# Designing a minibinder for a haloacid dehalogenase

The target is a haloacid dehalogenase from Verrucomicrobiota, possibly a single domain of the protein. Its site consists of helices and neighbouring loops, where hydrophobic side chains lie among charged and polar ones.

Target sequence: MSTAPTPTPTAVIFDLGKVLLEFDYGIVARRLAAHSGRDAEQIRGLLDQSPLLFRFESGGMTNDEFFREVAALTGYTGAFAEFADIFGDIFAPIAPMIDLHAQLRARGVPTFIFSNTNDLAVRHIRANFPFFAGFTDYIYSHVVGAMKPAARIYEVVEERTGRAGAALLYIDDRKENVDAGHARGWQVVHHTTPELTIAAVRAAGLL

Starting binder, 69 residues: MKKISKFQKKLYKYFAKHSKEFMESMTKEELKENADYQEELLKEQAKALGVDEEYILKMYRMLLYRLLN

Every structure and outcome here is computed, and none rests on a binding measurement. Each mutant is compared with the parent, the best design up to that point.

## 1. Y37->L and L49->F

Problem: What do Y37->L and L49->F do in the binder's second helix?

Solution: They give a predicted loss. In the parent, Y37 hydrogen-bonds to target R174 and E176, and L49 rests against target Q42 and G45. Leucine cannot form those bonds, and phenylalanine may be too bulky, but the mutant cannot be placed reliably and either could be responsible.

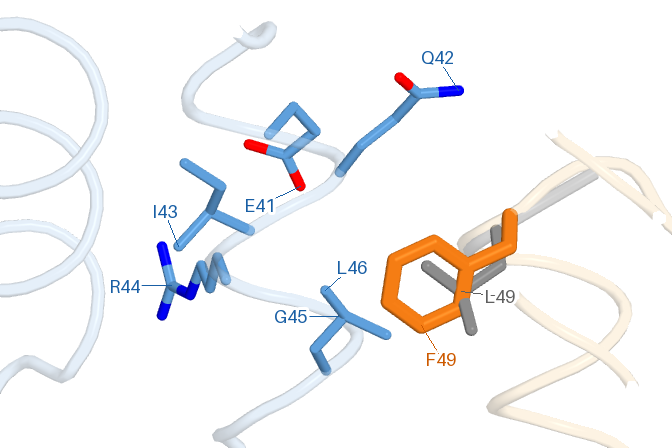
L49->F beside target Q42, G45 and L46, with the old side chain gray, the new one orange and target residues blue. Only one of the repeated predictions is pictured each time, with dashes for its possible hydrogen bonds; the text goes by what most predictions agree on, which may be fewer bonds.

## 2. K10->L and K17->E

Problem: How does the binder fare with K10->L and K17->E in its first helix?

Solution: Predicted affinity decreases. Parent K10 bonds to the backbone of target A72, while K17 forms a salt bridge with target E69. The new contacts are uncertain, but leucine cannot keep that bond, and glutamate would probably repel E69.

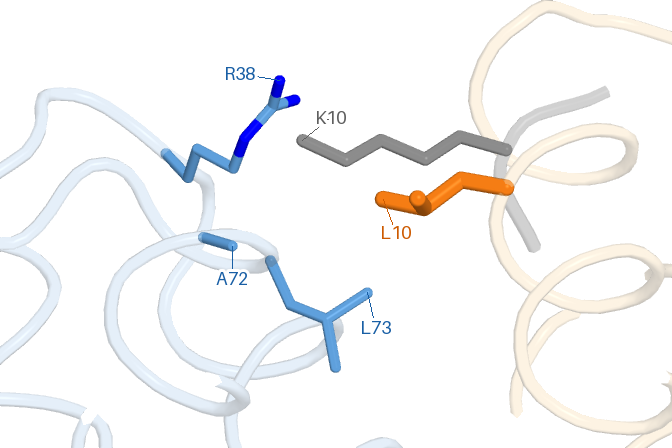
K10->L near target R38, A72 and L73.

## 3. Y37->S

Problem: What follows from Y37->S alone in helix 2?

Solution: It is predicted to be damaging, and no dependable binding arrangement emerges. Serine keeps a hydroxyl but is probably too short to reach target R174 and E176, suggesting that tyrosine's length and ring matter.

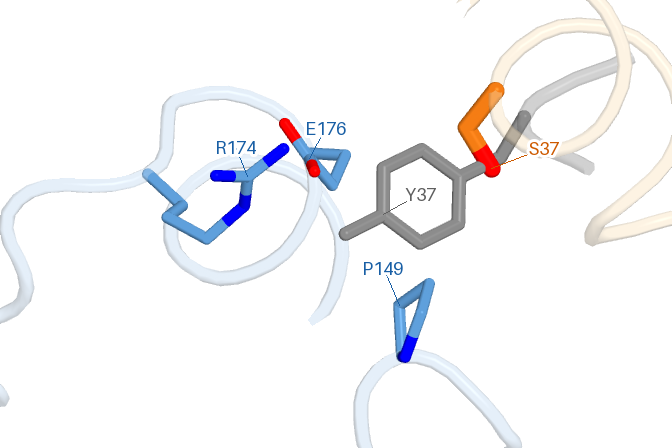
Y37->S with target P149, R174 and E176.

## 4. Y14->L, E33->I and Q45->Y

Problem: What happens when Y14->L in helix 1 joins E33->I and Q45->Y in helix 2?

Solution: The mutant comes out behind in the prediction. Parent Y14 lies among target L46, P51, L52 and L73, E33 grazes target A150 and A151, and Q45 meets target S50. Tyrosine might crowd the loop around S50, but without a trustworthy model the cause stays open.

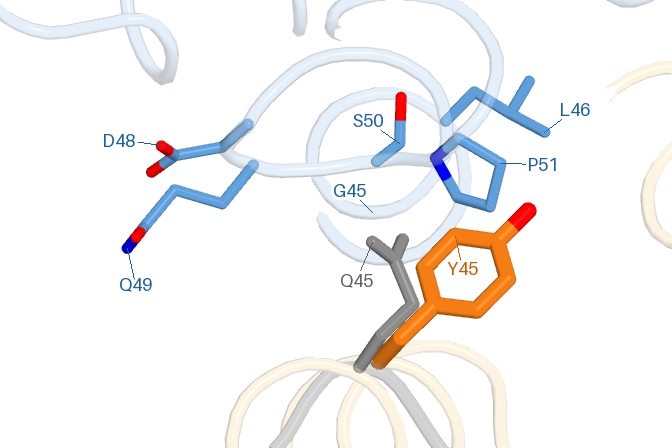
Q45->Y near target Q49, S50 and P51.

## 5. L41->E

Problem: Does L41->E in helix 2 help or hurt?

Solution: The result is a predicted loss. Binder L41 sits against target Q49 and F54. Although the mutant's position is unresolved, burying a carboxylate beside the F54 ring would plausibly cost more than burying leucine.

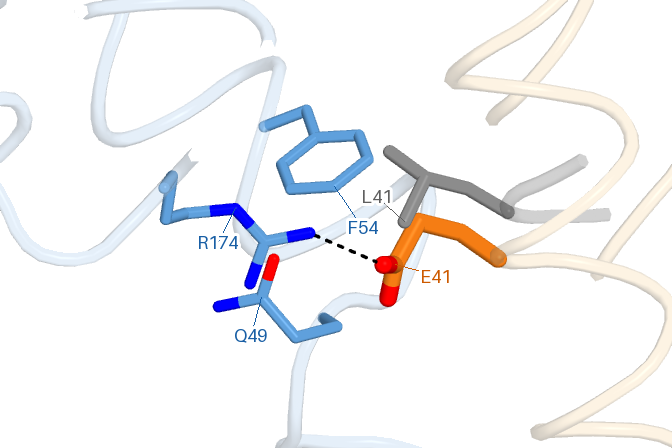
L41->E with target Q49, F54 and R174.

## 6. Q38->E and L49->R

Problem: How do Q38->E and L49->R, both in helix 2, perform?

Solution: The pair is predicted to be damaging. Parent Q38 only brushes target F54, whereas L49 covers target Q42 and G45. Both replacements add a charged group that may resist burial, but no reliable complex shows which matters.

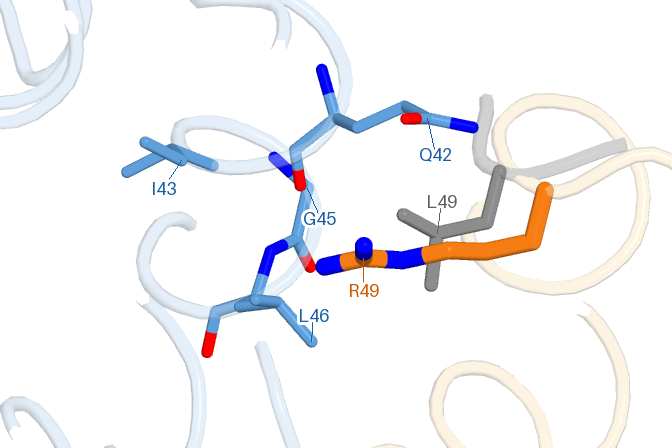
L49->R beside target Q42, G45 and L46.

## 7. Y14->M

Problem: What is the effect of Y14->M in helix 1?

Solution: Predicted affinity increases, and this mutant becomes the parent. Tyrosine hydrogen-bonds to target S50 and the L46 backbone and packs broadly, while methionine touches only target L73. The contacts alone do not explain the gain, though a slimmer, flexible side chain may let the helices settle more comfortably.

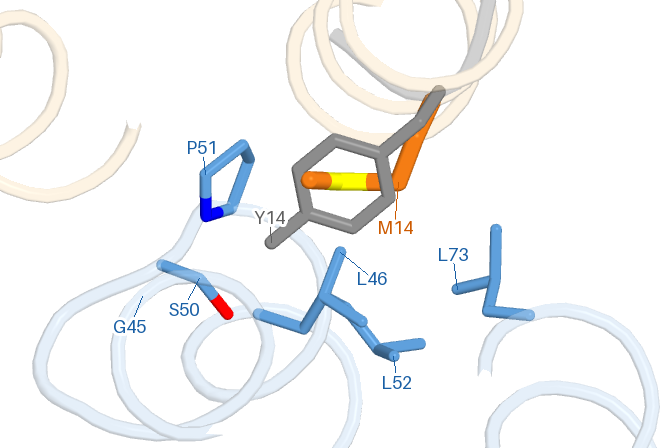
Y14->M among target L46, S50, P51, L52 and L73.

## 8. F15->A and K17->A

Problem: Where do F15->A and K17->A in helix 1 leave the design?

Solution: They leave it far behind in the prediction, with no convincing placement. The alanines remove both the ring lying on target P51 and the charge paired with target E69. Either could matter, since aromatic rings pack well on proline and opposite charges attract.

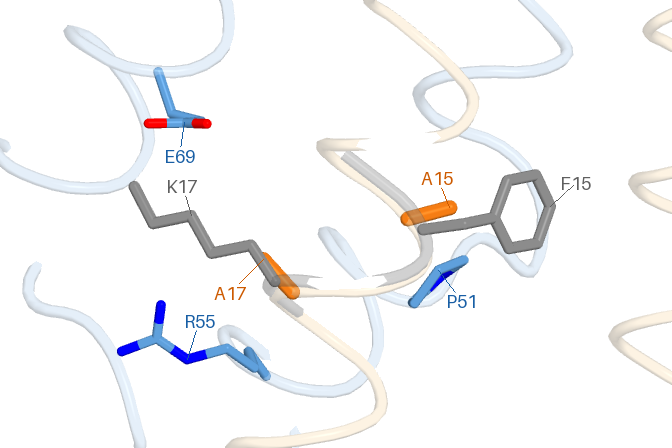
F15->A and K17->A with target P51, R55 and E69.

## 9. L11->S, F22->I and E33->D

Problem: What comes of combining L11->S and F22->I in helix 1 with E33->D in helix 2?

Solution: A large predicted loss follows. Parent L11 contacts target L46, F22 nestles against target F54, S58 and M147, and E33 hardly reaches target A151. The mutant's geometry is uncertain, but reduced hydrophobic packing is a reasonable guess.

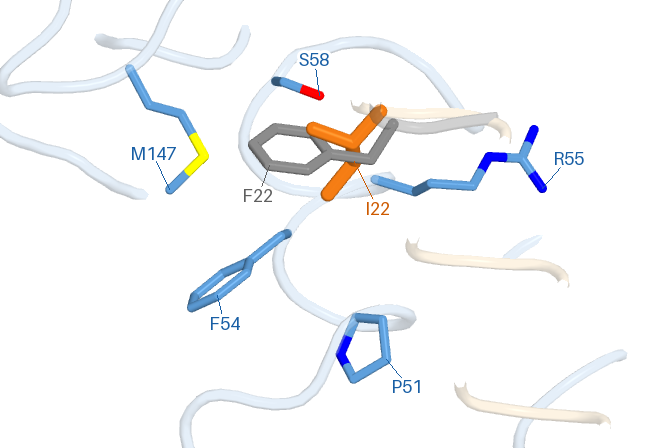
F22->I near target F54, S58 and M147.

## 10. F7->N

Problem: How does F7->N, early in helix 1, compare with the parent?

Solution: Predicted affinity decreases sharply. Binder F7 lies against target R38 and Q42, whose long side chains offer carbon surface to a ring. Small, polar asparagine probably cannot replace that packing, though its own contacts cannot be assigned.

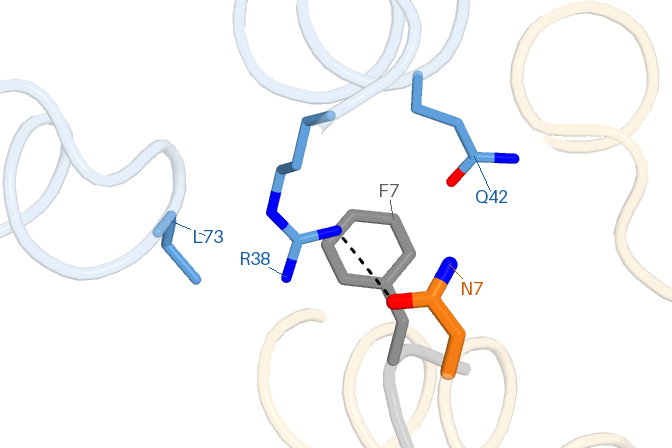
F7->N with target R38, Q42 and L73.

## 11. E21->K, E33->D and Q45->M

Problem: What results from E21->K in helix 1 plus E33->D and Q45->M in helix 2?

Solution: This is a predicted loss, and the binder shifts. Binder position 21 trades its salt bridge with target R55 for contact with target E41, and D33 has no stable partner. Binder position 45 gives up a backbone bond to target Q49 and meets target P51 and F54 instead. Binder E30 also loses its salt bridge with target R152, so the new packing may not repay the lost polar interactions.

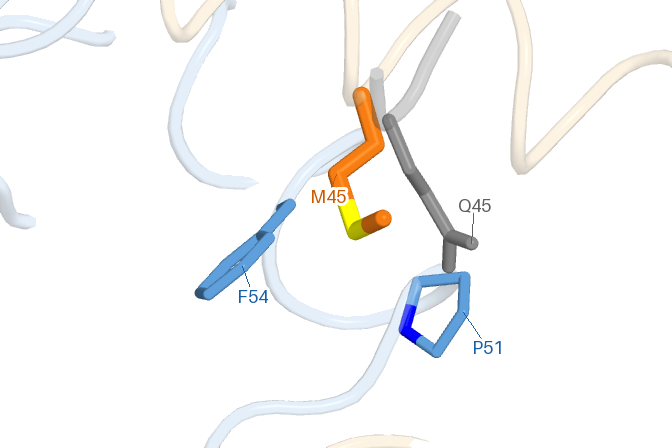
Q45->M beside target P51 and F54.

## 12. N34->Q and Q45->N

Problem: What does exchanging amides in helix 2, N34->Q and Q45->N, do?

Solution: It brings a large predicted gain, and both replacements carry forward. The longer Q34 rests on target P149, which asparagine only skims. The shorter N45 bonds to the target backbone at G45 instead of Q49, still touching S50.

Elsewhere, binder Y37 regains its bond to target R174, binder L42 and L49 pick up target P51 and Q42 respectively, and binder K10 no longer lies near the like charge of target R38. This suggests better overall seating, which cannot be credited to either replacement alone.

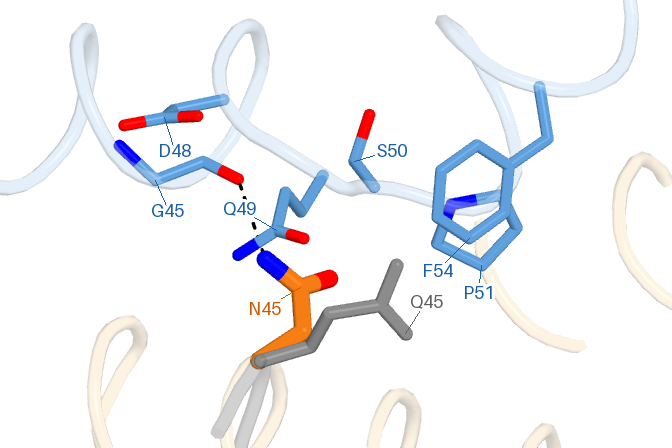
Q45->N with target G45, Q49 and S50.

## 13. F7->L, F15->N and L41->F

Problem: How do F7->L and F15->N in helix 1 work alongside L41->F in helix 2?

Solution: They are predicted to be severely damaging, and the binder finds no clear position. The rings facing target R38, Q42 and P51 disappear, while a larger side chain replaces the leucine beside target F54. Lost packing, crowding or both could be responsible.

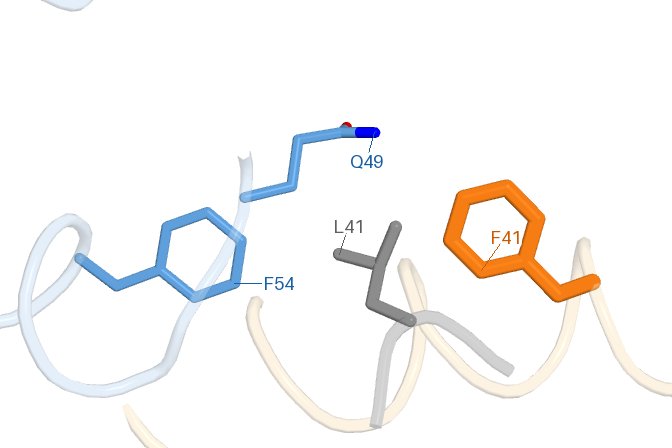
L41->F near target Q49 and F54.

## 14. K10->Q, E30->D and E44->D

Problem: What about K10->Q in helix 1 with E30->D and E44->D in helix 2?

Solution: The mutant comes out ahead in the prediction and is the new parent. Q10 keeps the backbone bond to target A72 and adds a hydrogen bond to target R38, a partner suited to a neutral amide. D30 stays on target A150 and exchanges the salt bridge with target R152 for a bond to the A151 backbone. Binder position 44 makes no lasting contact either way. The new bonds may explain the gain, but no replacement is tested separately.

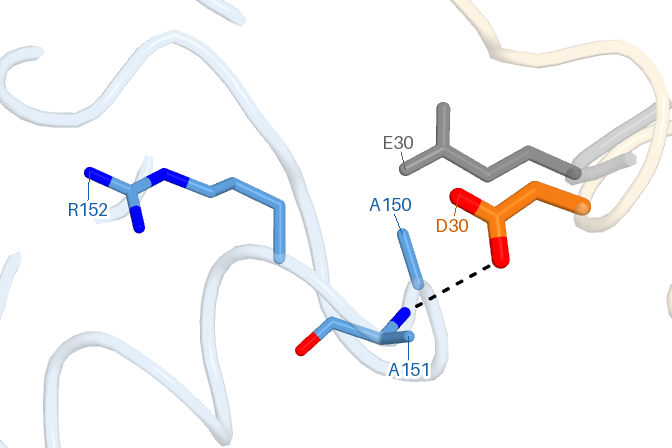
E30->D with target A150, A151 and R152.

## 15. K17->Y and N45->A

Problem: What changes with K17->Y in helix 1 and N45->A in helix 2?

Solution: Predicted affinity decreases greatly. Parent K17, although near the positive target R55, pairs with target E69, and N45 bonds to the backbone of target G45. The mutant lacks both the charge and the amide, a plausible cause in the absence of a credible complex.

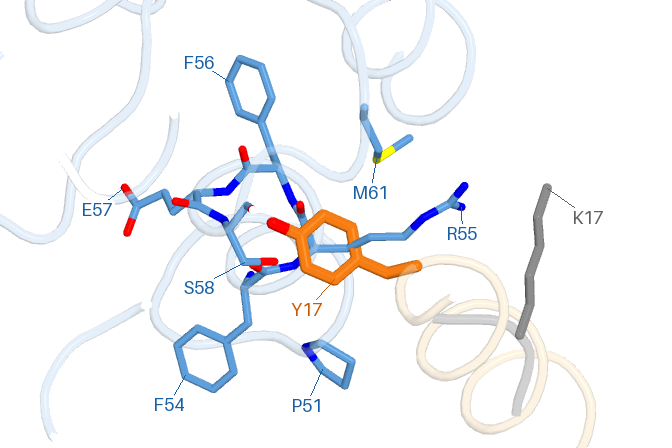
K17->Y near target R55, S58 and M61.

## 16. L41->I

Problem: How does the design respond to L41->I in helix 2?

Solution: The replacement is predicted to be tolerated, with essentially no change, so the parent stays. Isoleucine contacts target F54 as leucine does, suggesting that similar size and hydrophobicity matter more here than branching.

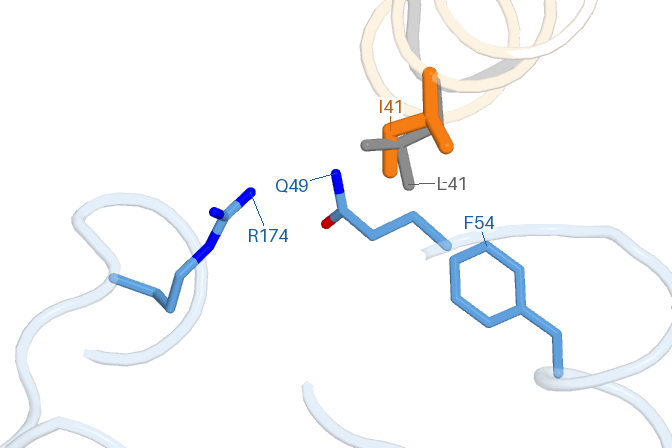
L41->I beside target Q49, F54 and R174.

## 17. F15->N, K17->M and L41->V

Problem: What do F15->N and K17->M in helix 1 yield with L41->V in helix 2?

Solution: They yield a large predicted loss. The ring on target P51 and the charge facing target E69 are gone, and valine may fall short of target F54. The complex is too uncertain to apportion the effect.

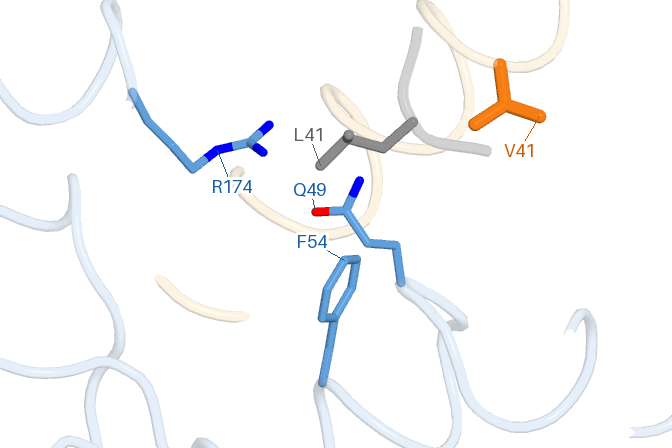
L41->V with target Q49, F54 and R174.

## What the target wants from a binder

The best design is mutant 14, which carries K10->Q, Y14->M, E30->D, N34->Q, E44->D and Q45->N. It comes out far ahead of the start in the prediction, with a confidently modelled interface.

Final sequence: MKKISKFQKQLYKMFAKHSKEFMESMTKEDLKEQADYQEELLKDNAKALGVDEEYILKMYRMLLYRLLN

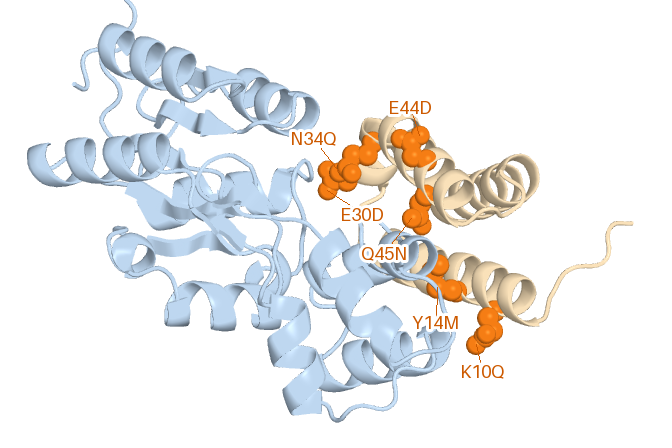
The final complex, with the target pale blue, the binder pale orange and side chains that differ from the start as orange spheres.

On binder helix 1, the predictions favor an aromatic F7 against target R38 and Q42, and flexible methionine over tyrosine at position 14, beside target L73. Evidence from combined replacements also supports rings at binder 15 and 22 for target P51 and F54, a positive K17 for target E69, and a neutral Q10 by target R38. Binder H18 bonds to target R55 and E69 but is never varied.

On helix 2, they favor the long, hydrogen-bonding Y37 near target R174, and leucine or isoleucine at 41 against target F54. Short polar side chains at binder 30 and 45 reach the target backbone, and Q34 reaches target P149, though each arrives with other replacements.

The predictions argue most directly against small polar residues at binder 7 and 37 and a negative charge at 41. Every mutant that removes binder F15, K17 or L49 also falls behind, always with other changes present, so these are safest kept.